# Designing a nanobody against a nucleoside 2-deoxyribosyltransferase

The starting design is a 112-residue nanobody with no confidently predicted position on its target, a nucleoside 2-deoxyribosyltransferase from a candidate-phyla bacterium. All structures and binding outcomes here are computed, and none is measured.

Target: MPTIAICSSADFYEQVNEIADQLTELGYTPIVPHTAKVMKESGDYEVSHYKTWFDNADNYNKKAELMTKHFKEIEKSDSILVVNEAKHGIPNYIGPNVLMEMAIAFYLGKPIYILNELPENSAFEEELKGFMPTVLGGQLEAIQ

Starting nanobody: EVQLVESGGGLVQAGGSLRLSCVASGIIVEDYQLAWYRQPPGNERDWVATIAGSTILYADSVKGRFTVSRDNAKNTLYLQMNSLEPEDTATYYCWDYWNIIWGQGTLVTVSS

This is the structural model for those sequences.
């Protein structure tokens, strides 16, 4: 079963869990970020309840651990899927963490799928286009 | 195997206090991100607090009344609940962020 690491802003983790179920039905093995799994089990999708580093620089070790864990998941995967929904009125949002994950996939030669269109007027436009992602147009069936 | 065992629940009158304990095995409480959640009767679980290192985050509804602490020698997480209100009636759960494990819960009933 091909493995797909899902990359997303934490704001979209409820949708990520739904997409993971859909990918499983399509015959893939999805790998979701650790906090998405936590949120599914807790039933608590409020990001601020989990991010402990904003007010305490010492907790950035935990941030680094989460980043490293997900980079290793990308390394073990056959491809990545970027879930880019609207955030704070910005459509197709891709933030810095997802950009870094796309960079890792790109460097490792992993196919990069993006669920929706590339964000317009992004500060990262050149980088995003340079990664040459495959835009799915909202259709998970278009993978491969 | 990671286990979390809550205790200290019971019946208390409004305005009273109660201290809950969560004894952990298989993890070191000081090194882990842990949380307290509560489930009022007939309702979904609500977040109460998160602790990681020296950082403690509280739900607005409990801020100033509830305090989270640890006893590292006993590998135990505490929830000190003061100025209890009937709305605090719930089963309280300890939660481990990294292993994605609940404790069994301990029931707190606050009578008016």
């Amino acid at each position: 079963m091909p493995t797909i690491a899902i990359c997303s802003s934490a704001d979209f983790y409820e949708q990520v869990n739904e997409i993971a179920d859909q990918l499983t039905e399509l015959g893939y093995t999805p790998i979701v970020p650790h906090t998405a799994k936590v949120m599914k089990e807790s039933g608590d999708y409020e990001v601020s309840h989990y991010k402990t580093w904003f007010d305490n620089a010492d907790n950035y070790n935990k941030k680094a651990e989460l980043m490293t864990k997900h980079f290793k998941e990308i390394e073990k995967s056959d491809s990545i899927l970027v879930v880019n929904e609207a955030k704070h009125g910005i459509p197709n949002y891709i933030g810095p963490n997802v950009l870094m994950e796309m960079a890792i996939a790109f460097y490792l030669g992993k196919p990069i799928y993006i669920l929706n269109e590339l964000p317009e007027n992004s500060a990262f436009e050149e980088e995003l286009k340079g990664f040459m992602p495959t835009v799915l147009g909202g259709q998970l069936e278009a993978i491969q | 195997e990671v286990q979390l065992v809550e205790s200290g629940g019971g019946l208390v009158q409004a305005g009273g206090s109660l201290r809950l304990s969560c004894v952990a095995s298989g993890i070191i409480v000081e090194d882990y991100q842990l949380a307290w959640y509560r489930q009022p009767p007939g309702n979904e679980r609500d977040w109460v607090a998160t602790i990681a290192g020296s950082t403690i985050l509280y739900a607005d509804s409990v801020k100033g009344r509830f305090t989270v602490s640890r006893d590292n020698a006993k590998n135990t997480l505490y929830l000190q609940m003061n100025s209890l209100e009937p709305e605090d009636t719930a089963t309280y759960y300890c939660w481990d962020y990294w292993n994605i494990i609940w404790g069994q819960g301990t029931l707190v009933t606050v009578s008016s």

Numbering runs sequentially along each chain, without an antibody scheme. Mutations are always in the nanobody, whose binding loops are CDR1, CDR2 and CDR3. Each variant is built on and compared with the reference, the best design so far.

## T50H + A52D + Y97T

Thr50 and Ala52 lie in CDR2 and Tyr97 in CDR3, all without known partners. How is binding affected by T50H + A52D + Y97T?

Result: Negatively, the prediction says. The variant also lacks a reliable placement, so contacts cannot explain the decline.

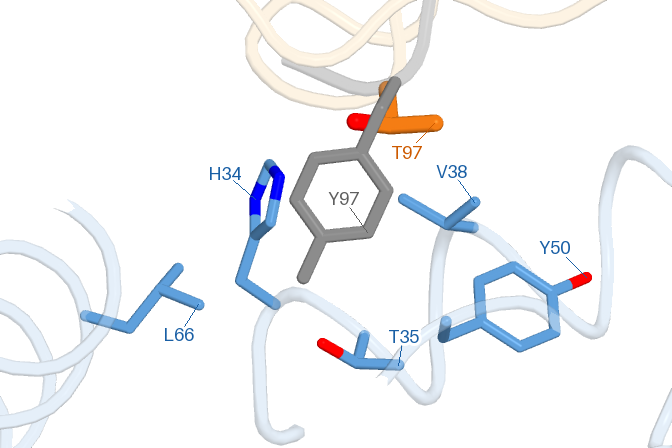
Y97T near target His34, Val38 and Tyr50, with the old side chain gray, the new one orange and target residues blue. Each close-up shows one of several predicted models, with close polar atoms joined by dashes; the description keeps to bonds found in a majority of the models.

## T50Q + G53H + L57V

These three CDR2 residues have no established contacts. Would you expect T50Q + G53H + L57V to destabilise the complex?

Result: Yes, it is likely destabilised. Placement stays uncertain; losing a flexible glycine may contribute.

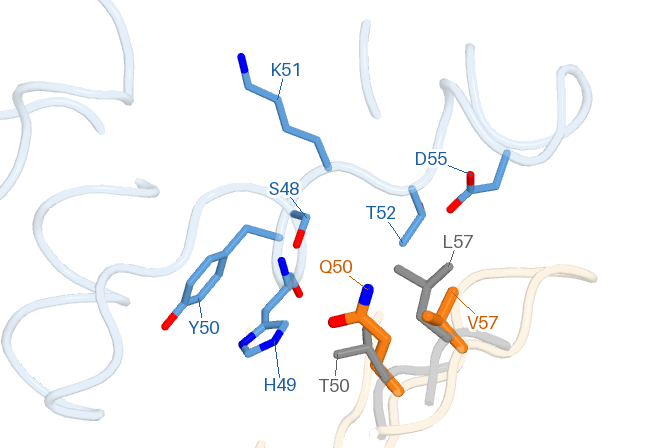
T50Q and L57V with target His49, Thr52 and Asp55.

## T50H + L57K

An imidazole and a positive charge enter CDR2, where the old residues have no defined partners. Verdict on T50H + L57K?

Result: Detrimental, as modelled. No convincing arrangement emerges to show why.

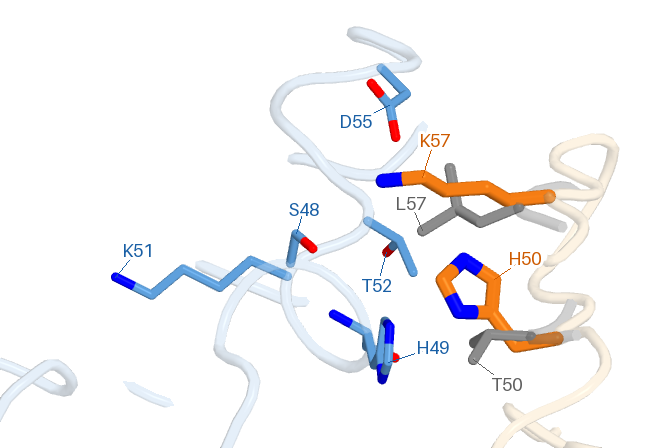
T50H and L57K with target Ser48, His49 and Asp55.

## A52S + Y97L

Ala52 gains a hydroxyl and Tyr97 gives up its ring, both still without known contacts. How is binding affected by A52S + Y97L?

Result: It is predicted to weaken. The nanobody remains unplaced, and the starting design is still the reference.

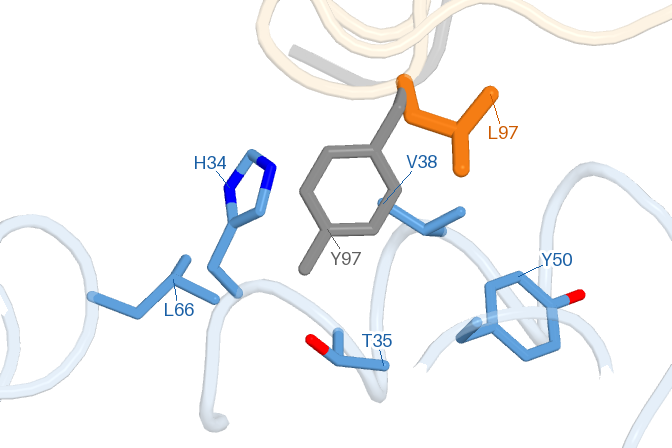
Y97L with target His34, Val38 and Leu66.

## A52E + L57K + Y97F

Opposite charges enter CDR2 and Tyr97 loses its hydroxyl, again at positions with no assigned partners. Would you expect A52E + L57K + Y97F to destabilise the complex?

Result: No, it is likely stabilised, and this becomes the reference. A defined interface appears. Glu52 hydrogen-bonds to target Thr52 and forms a salt bridge with target Lys62. Lys57 pairs with target Asp55 and bonds to the backbone of target Ser48 and Lys51.

Phe97 packs against the target's helical His34, Thr35, Val38, Tyr50 and Leu66, and its backbone bonds to that histidine. A nonpolar ring plausibly suits this partly hydrophobic patch, though the three mutations share the credit.

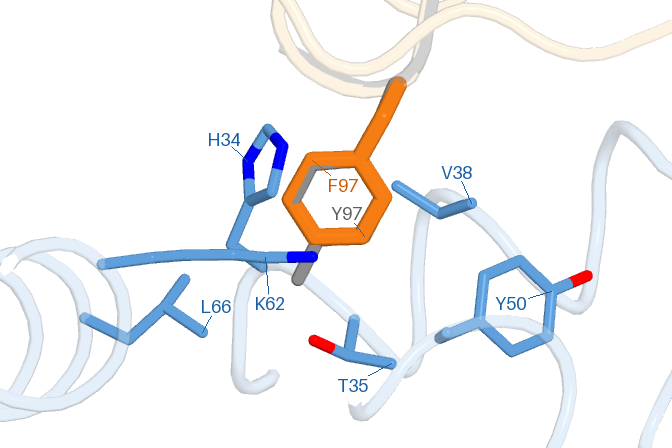
Y97F with target His34, Thr35, Val38, Tyr50 and Leu66.

## T50H + E52D + T55S

In CDR2, Thr50 bonds to the backbone of target His49, Glu52 pairs with target Lys62, and Thr55 bonds to target Asn56 and Asn59. Verdict on T50H + E52D + T55S?

Result: Detrimental in the prediction, and the placement becomes uncertain. Two substitutions are conservative, so suspicion falls on the bulkier His50, without proof.

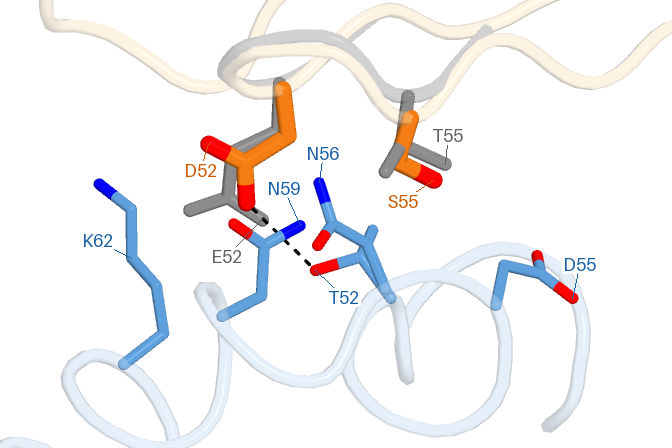
E52D and T55S with target Thr52, Asn56, Asn59 and Lys62.

## Q33H + E52D + F97T

Gln33 in CDR1 bonds to the backbone of target Tyr50, Glu52 holds its salt bridge, and Phe97 covers the hydrophobic patch. How is binding affected by Q33H + E52D + F97T?

Result: Very negatively, by prediction. No dependable pose survives. A small, polar threonine probably cannot replace the ring's broad packing.

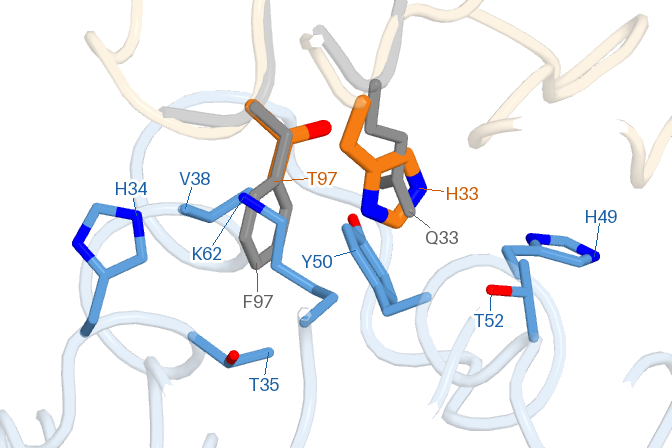
F97T and Q33H with target His34, Val38 and Tyr50.

## Q33N + F97W

Gln33, bonded to target Tyr50, shortens, while the ring against target Val38 and Leu66 grows. Would you expect Q33N + F97W to destabilise the complex?

Result: Yes, it is likely much less stable, with no clear pose. Tryptophan may crowd the patch, or asparagine may fall short of its partner.

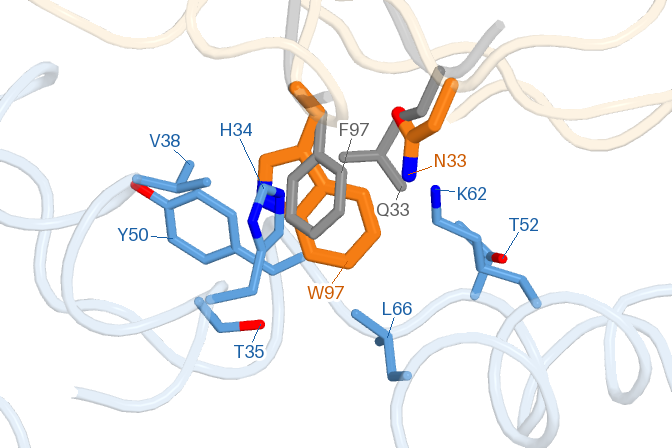
F97W and Q33N with target His34, Tyr50 and Leu66.

## Q33H + T50H + E52D

Gln33 and Thr50 bond to the backbone of target Tyr50 and His49 respectively, and Glu52 reaches target Lys62. Verdict on Q33H + T50H + E52D?

Result: Predicted to be detrimental, with the placement in doubt again. Every variant containing His50 has lost ground, perhaps because the ring fits poorly so close to the target backbone.

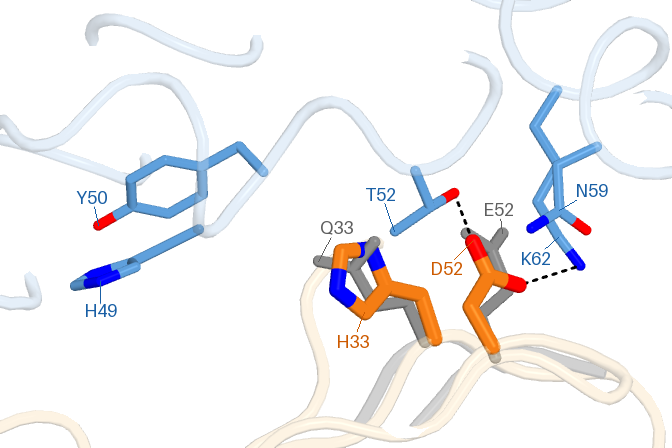
E52D and Q33H with target Tyr50, Thr52 and Lys62.

## Q33F + K57L

Hydrophobic residues replace Gln33, bonded to target Tyr50, and Lys57, paired with target Asp55. How is binding affected by Q33F + K57L?

Result: Computed binding falls sharply, and the pose is unresolved. Neither new side chain can hydrogen-bond, but we cannot tell which substitution matters.

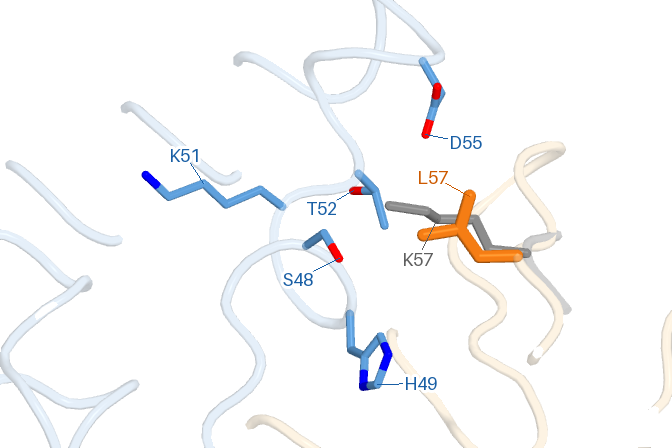
K57L with target Ser48, Lys51 and Asp55.

## S54L + F97Y + I100L

Ser54 in CDR2 bonds to target Asn56. In CDR3, Phe97 occupies its patch and Ile100 packs against target His34, Lys37, Val38 and Glu41. Would you expect S54L + F97Y + I100L to destabilise the complex?

Result: Yes, severely, according to the model, which cannot place the variant reliably. Leu54 forfeits a hydrogen-bonding group, while the restored hydroxyl and reshaped branch may disturb CDR3 packing.

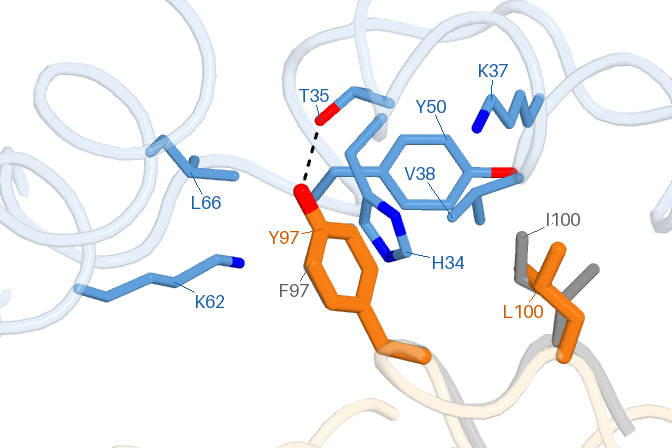
F97Y and I100L with target His34, Lys37 and Val38.

## Q33L + E52S

Gln33 bonds to target Tyr50, and Glu52 to target Thr52 and Lys62. Verdict on Q33L + E52S?

Result: Strongly detrimental, as computed, with no trustworthy pose. Serine cannot form a salt bridge, a plausible cause, although Leu33 could also contribute.

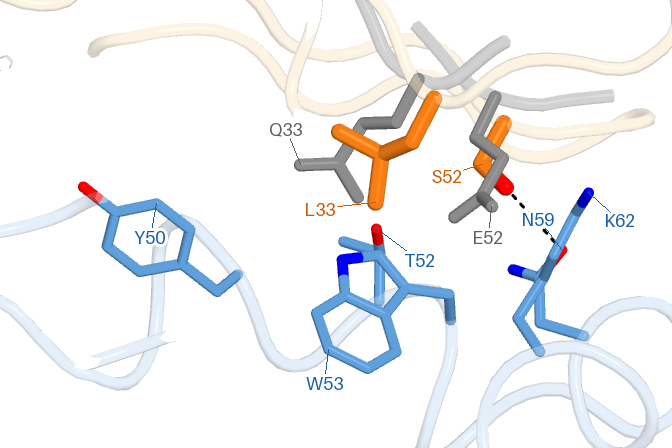
E52S and Q33L with target Tyr50, Thr52 and Lys62.

## E52R + F97Y + W98Q

Glu52 faces target Lys62. Next to Phe97 and its patch, Trp98 packs against target His34, Glu65 and Leu66. How is binding affected by E52R + F97Y + W98Q?

Result: Negatively, in the model, and the position on the target becomes unclear. Arginine would be expected to repel the lysine, and glutamine offers less packing surface than tryptophan.

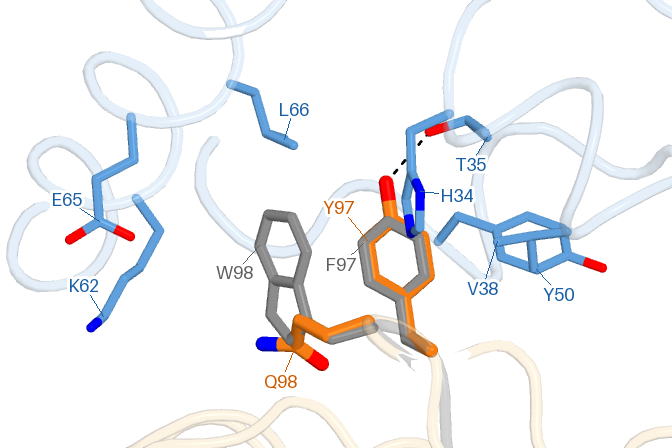
F97Y and W98Q with target His34, Glu65 and Leu66.

## I28D + Q33H + E52D

Ile28 in CDR1 has no persistent target contact, Gln33 bonds to target Tyr50, and Glu52 pairs with target Lys62. Would you expect I28D + Q33H + E52D to destabilise the complex?

Result: No, it is likely far more stable, and this is the new reference. Asp52 keeps the salt bridge and the bond to target Thr52, adding packing on that threonine and a backbone bond to target Asn59. The binder's Thr55 gains a bond to the backbone of target Thr52. His33 only grazes target Tyr50, and Asp28 has no steady partner.

The shorter acid may draw CDR2 closer. Yet Q33H + E52D lost ground alongside F97T or T50H, so either those mutations masked a benefit or Asp28 helps in a way the contacts do not show.

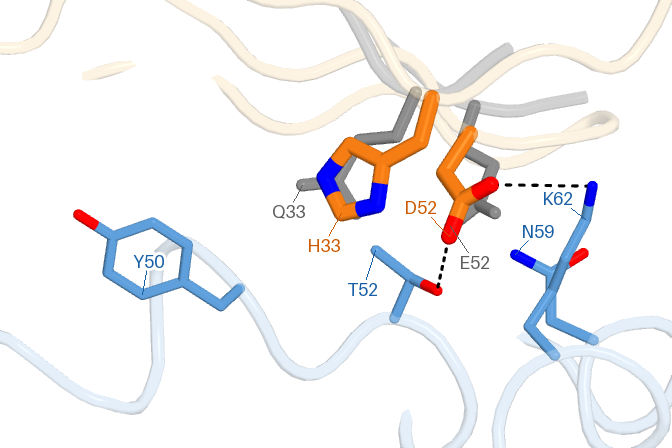
E52D and Q33H with target Tyr50, Thr52, Asn59 and Lys62.

## D52E + T55G + I100T

Asp52 engages target Thr52, Asn59 and Lys62, Thr55 bonds to target Thr52, Asn56 and Asn59, and Ile100 lies against target Val38 and its neighbours. Verdict on D52E + T55G + I100T?

Result: Highly detrimental, by prediction, with no settled pose. Glutamate supported an interface earlier, so removing the side chain at 55 or making 100 polar may matter more.

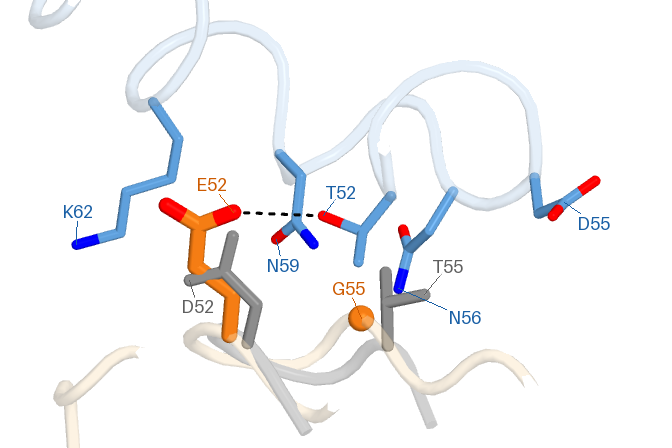
D52E and T55G with target Thr52, Asn56 and Lys62.

## D31Q + D52E + T55I

Asp31 in CDR1 bonds through its backbone to target Lys62, Asp52's salt-bridge partner. Thr55 bonds to target Thr52 and both nearby asparagines. How is binding affected by D31Q + D52E + T55I?

Result: The predicted loss is large, and the placement uncertain. Isoleucine, like glycine, lacks a hydroxyl for position 55, and Gln31 removes a negative charge near the lysine. Either could contribute.

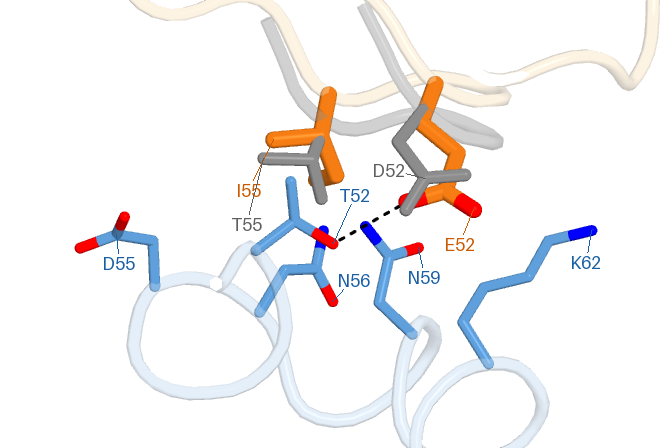
D52E and T55I with target Thr52, Asn59 and Lys62.

## T50P + S54M + T55S

Thr50 bonds to target His49, Ser54 to target Asn56, and Thr55 to target Thr52, Asn56 and Asn59. Would you expect T50P + S54M + T55S to destabilise the complex?

Result: Yes, it is likely greatly destabilised, and no firm pose remains. Proline may distort the backbone, and methionine cannot reproduce serine's hydrogen bond.

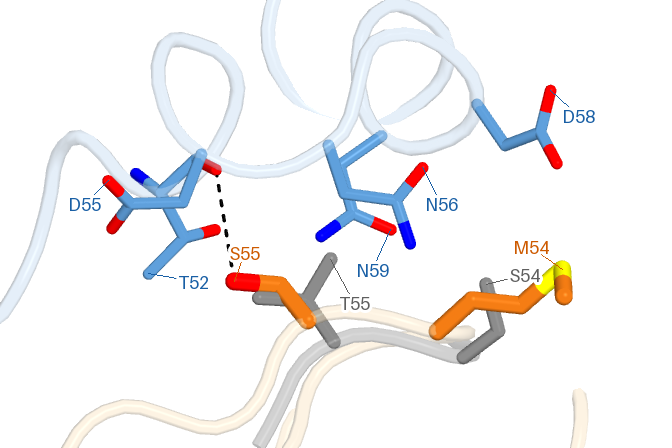
T55S and S54M with target Thr52, Asn56 and Asn59.

## T55S + K57L

Thr55 has those same partners, while Lys57 pairs with target Asp55 and bonds to the backbone of target Ser48 and Lys51. Verdict on T55S + K57L?

Result: Beneficial, as predicted by the model, so both are kept. Ser55 retains the backbone bond and packing with target Thr52 but loses the asparagine bonds. Leu57 packs against target Thr52 and Asp55, and Trp95 in CDR3 gains contact with target Ser42.

Exposed salt bridges often contribute little, so nonpolar packing may repay the lost polar contacts. Both mutations appeared in losing variants, a warning against judging one mutation by its group.

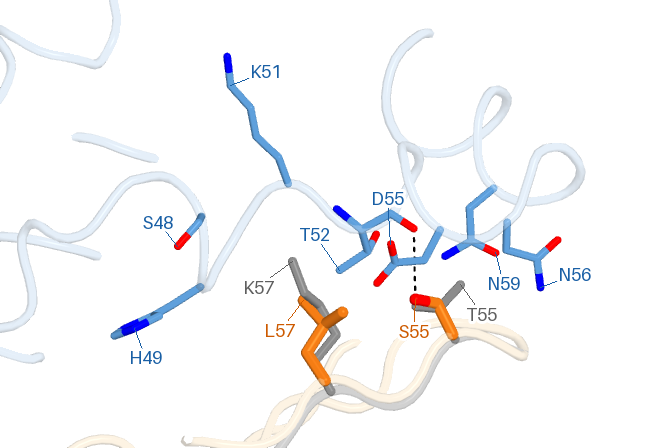
T55S and K57L with target Lys51, Thr52, Asp55 and Asn56.

## The final design

This last reference is the best overall, predicted to bind far better than the start, with moderate confidence in its interface. It carries I28D + Q33H + A52D + T55S + Y97F, and position 57 is leucine again.

Final nanobody: EVQLVESGGGLVQAGGSLRLSCVASGIDVEDYHLAWYRQPPGNERDWVATIDGSSILYADSVKGRFTVSRDNAKNTLYLQMNSLEPEDTATYYCWDFWNIIWGQGTLVTVSS

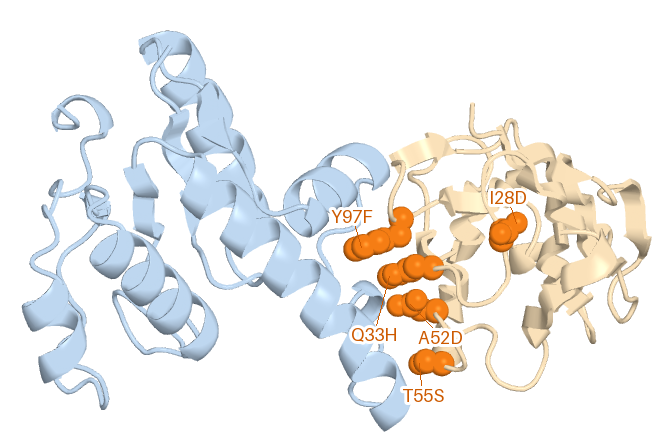
The whole final complex, target pale blue and binder pale orange, with side chains that differ from the start as orange spheres.

## What does this target want?

The predictions favor aromatic and hydrophobic CDR3 side chains against the target's helices. Phe97 covers target His34, Val38, Tyr50 and Leu66, supported by Trp95, Trp98 and Ile100. The framework extends the interface: Tyr37 bonds to target Asp44 and Tyr50, Trp47 packs on target His49, and Trp102 on target Ser42.

In CDR2 they favor an acid at 52, aspartate in the best design, facing target Lys62, which the binder's Asp31 backbone also engages. Small hydroxyl-bearing residues suit 50, 54 and 55, bonding to target His49, Asn56 and Thr52 respectively. Position 57 accommodates lysine or leucine. Asp28 and His33 belong to the best design, but their roles are unexplained.

No mutation was tested alone, so the cautions are inferences. The predictions favor avoiding bulk or proline at 50, a neutral or positive residue at 52, loss of the hydroxyl at 54 or 55, replacements for Phe97, and polar residues at 98 or 100.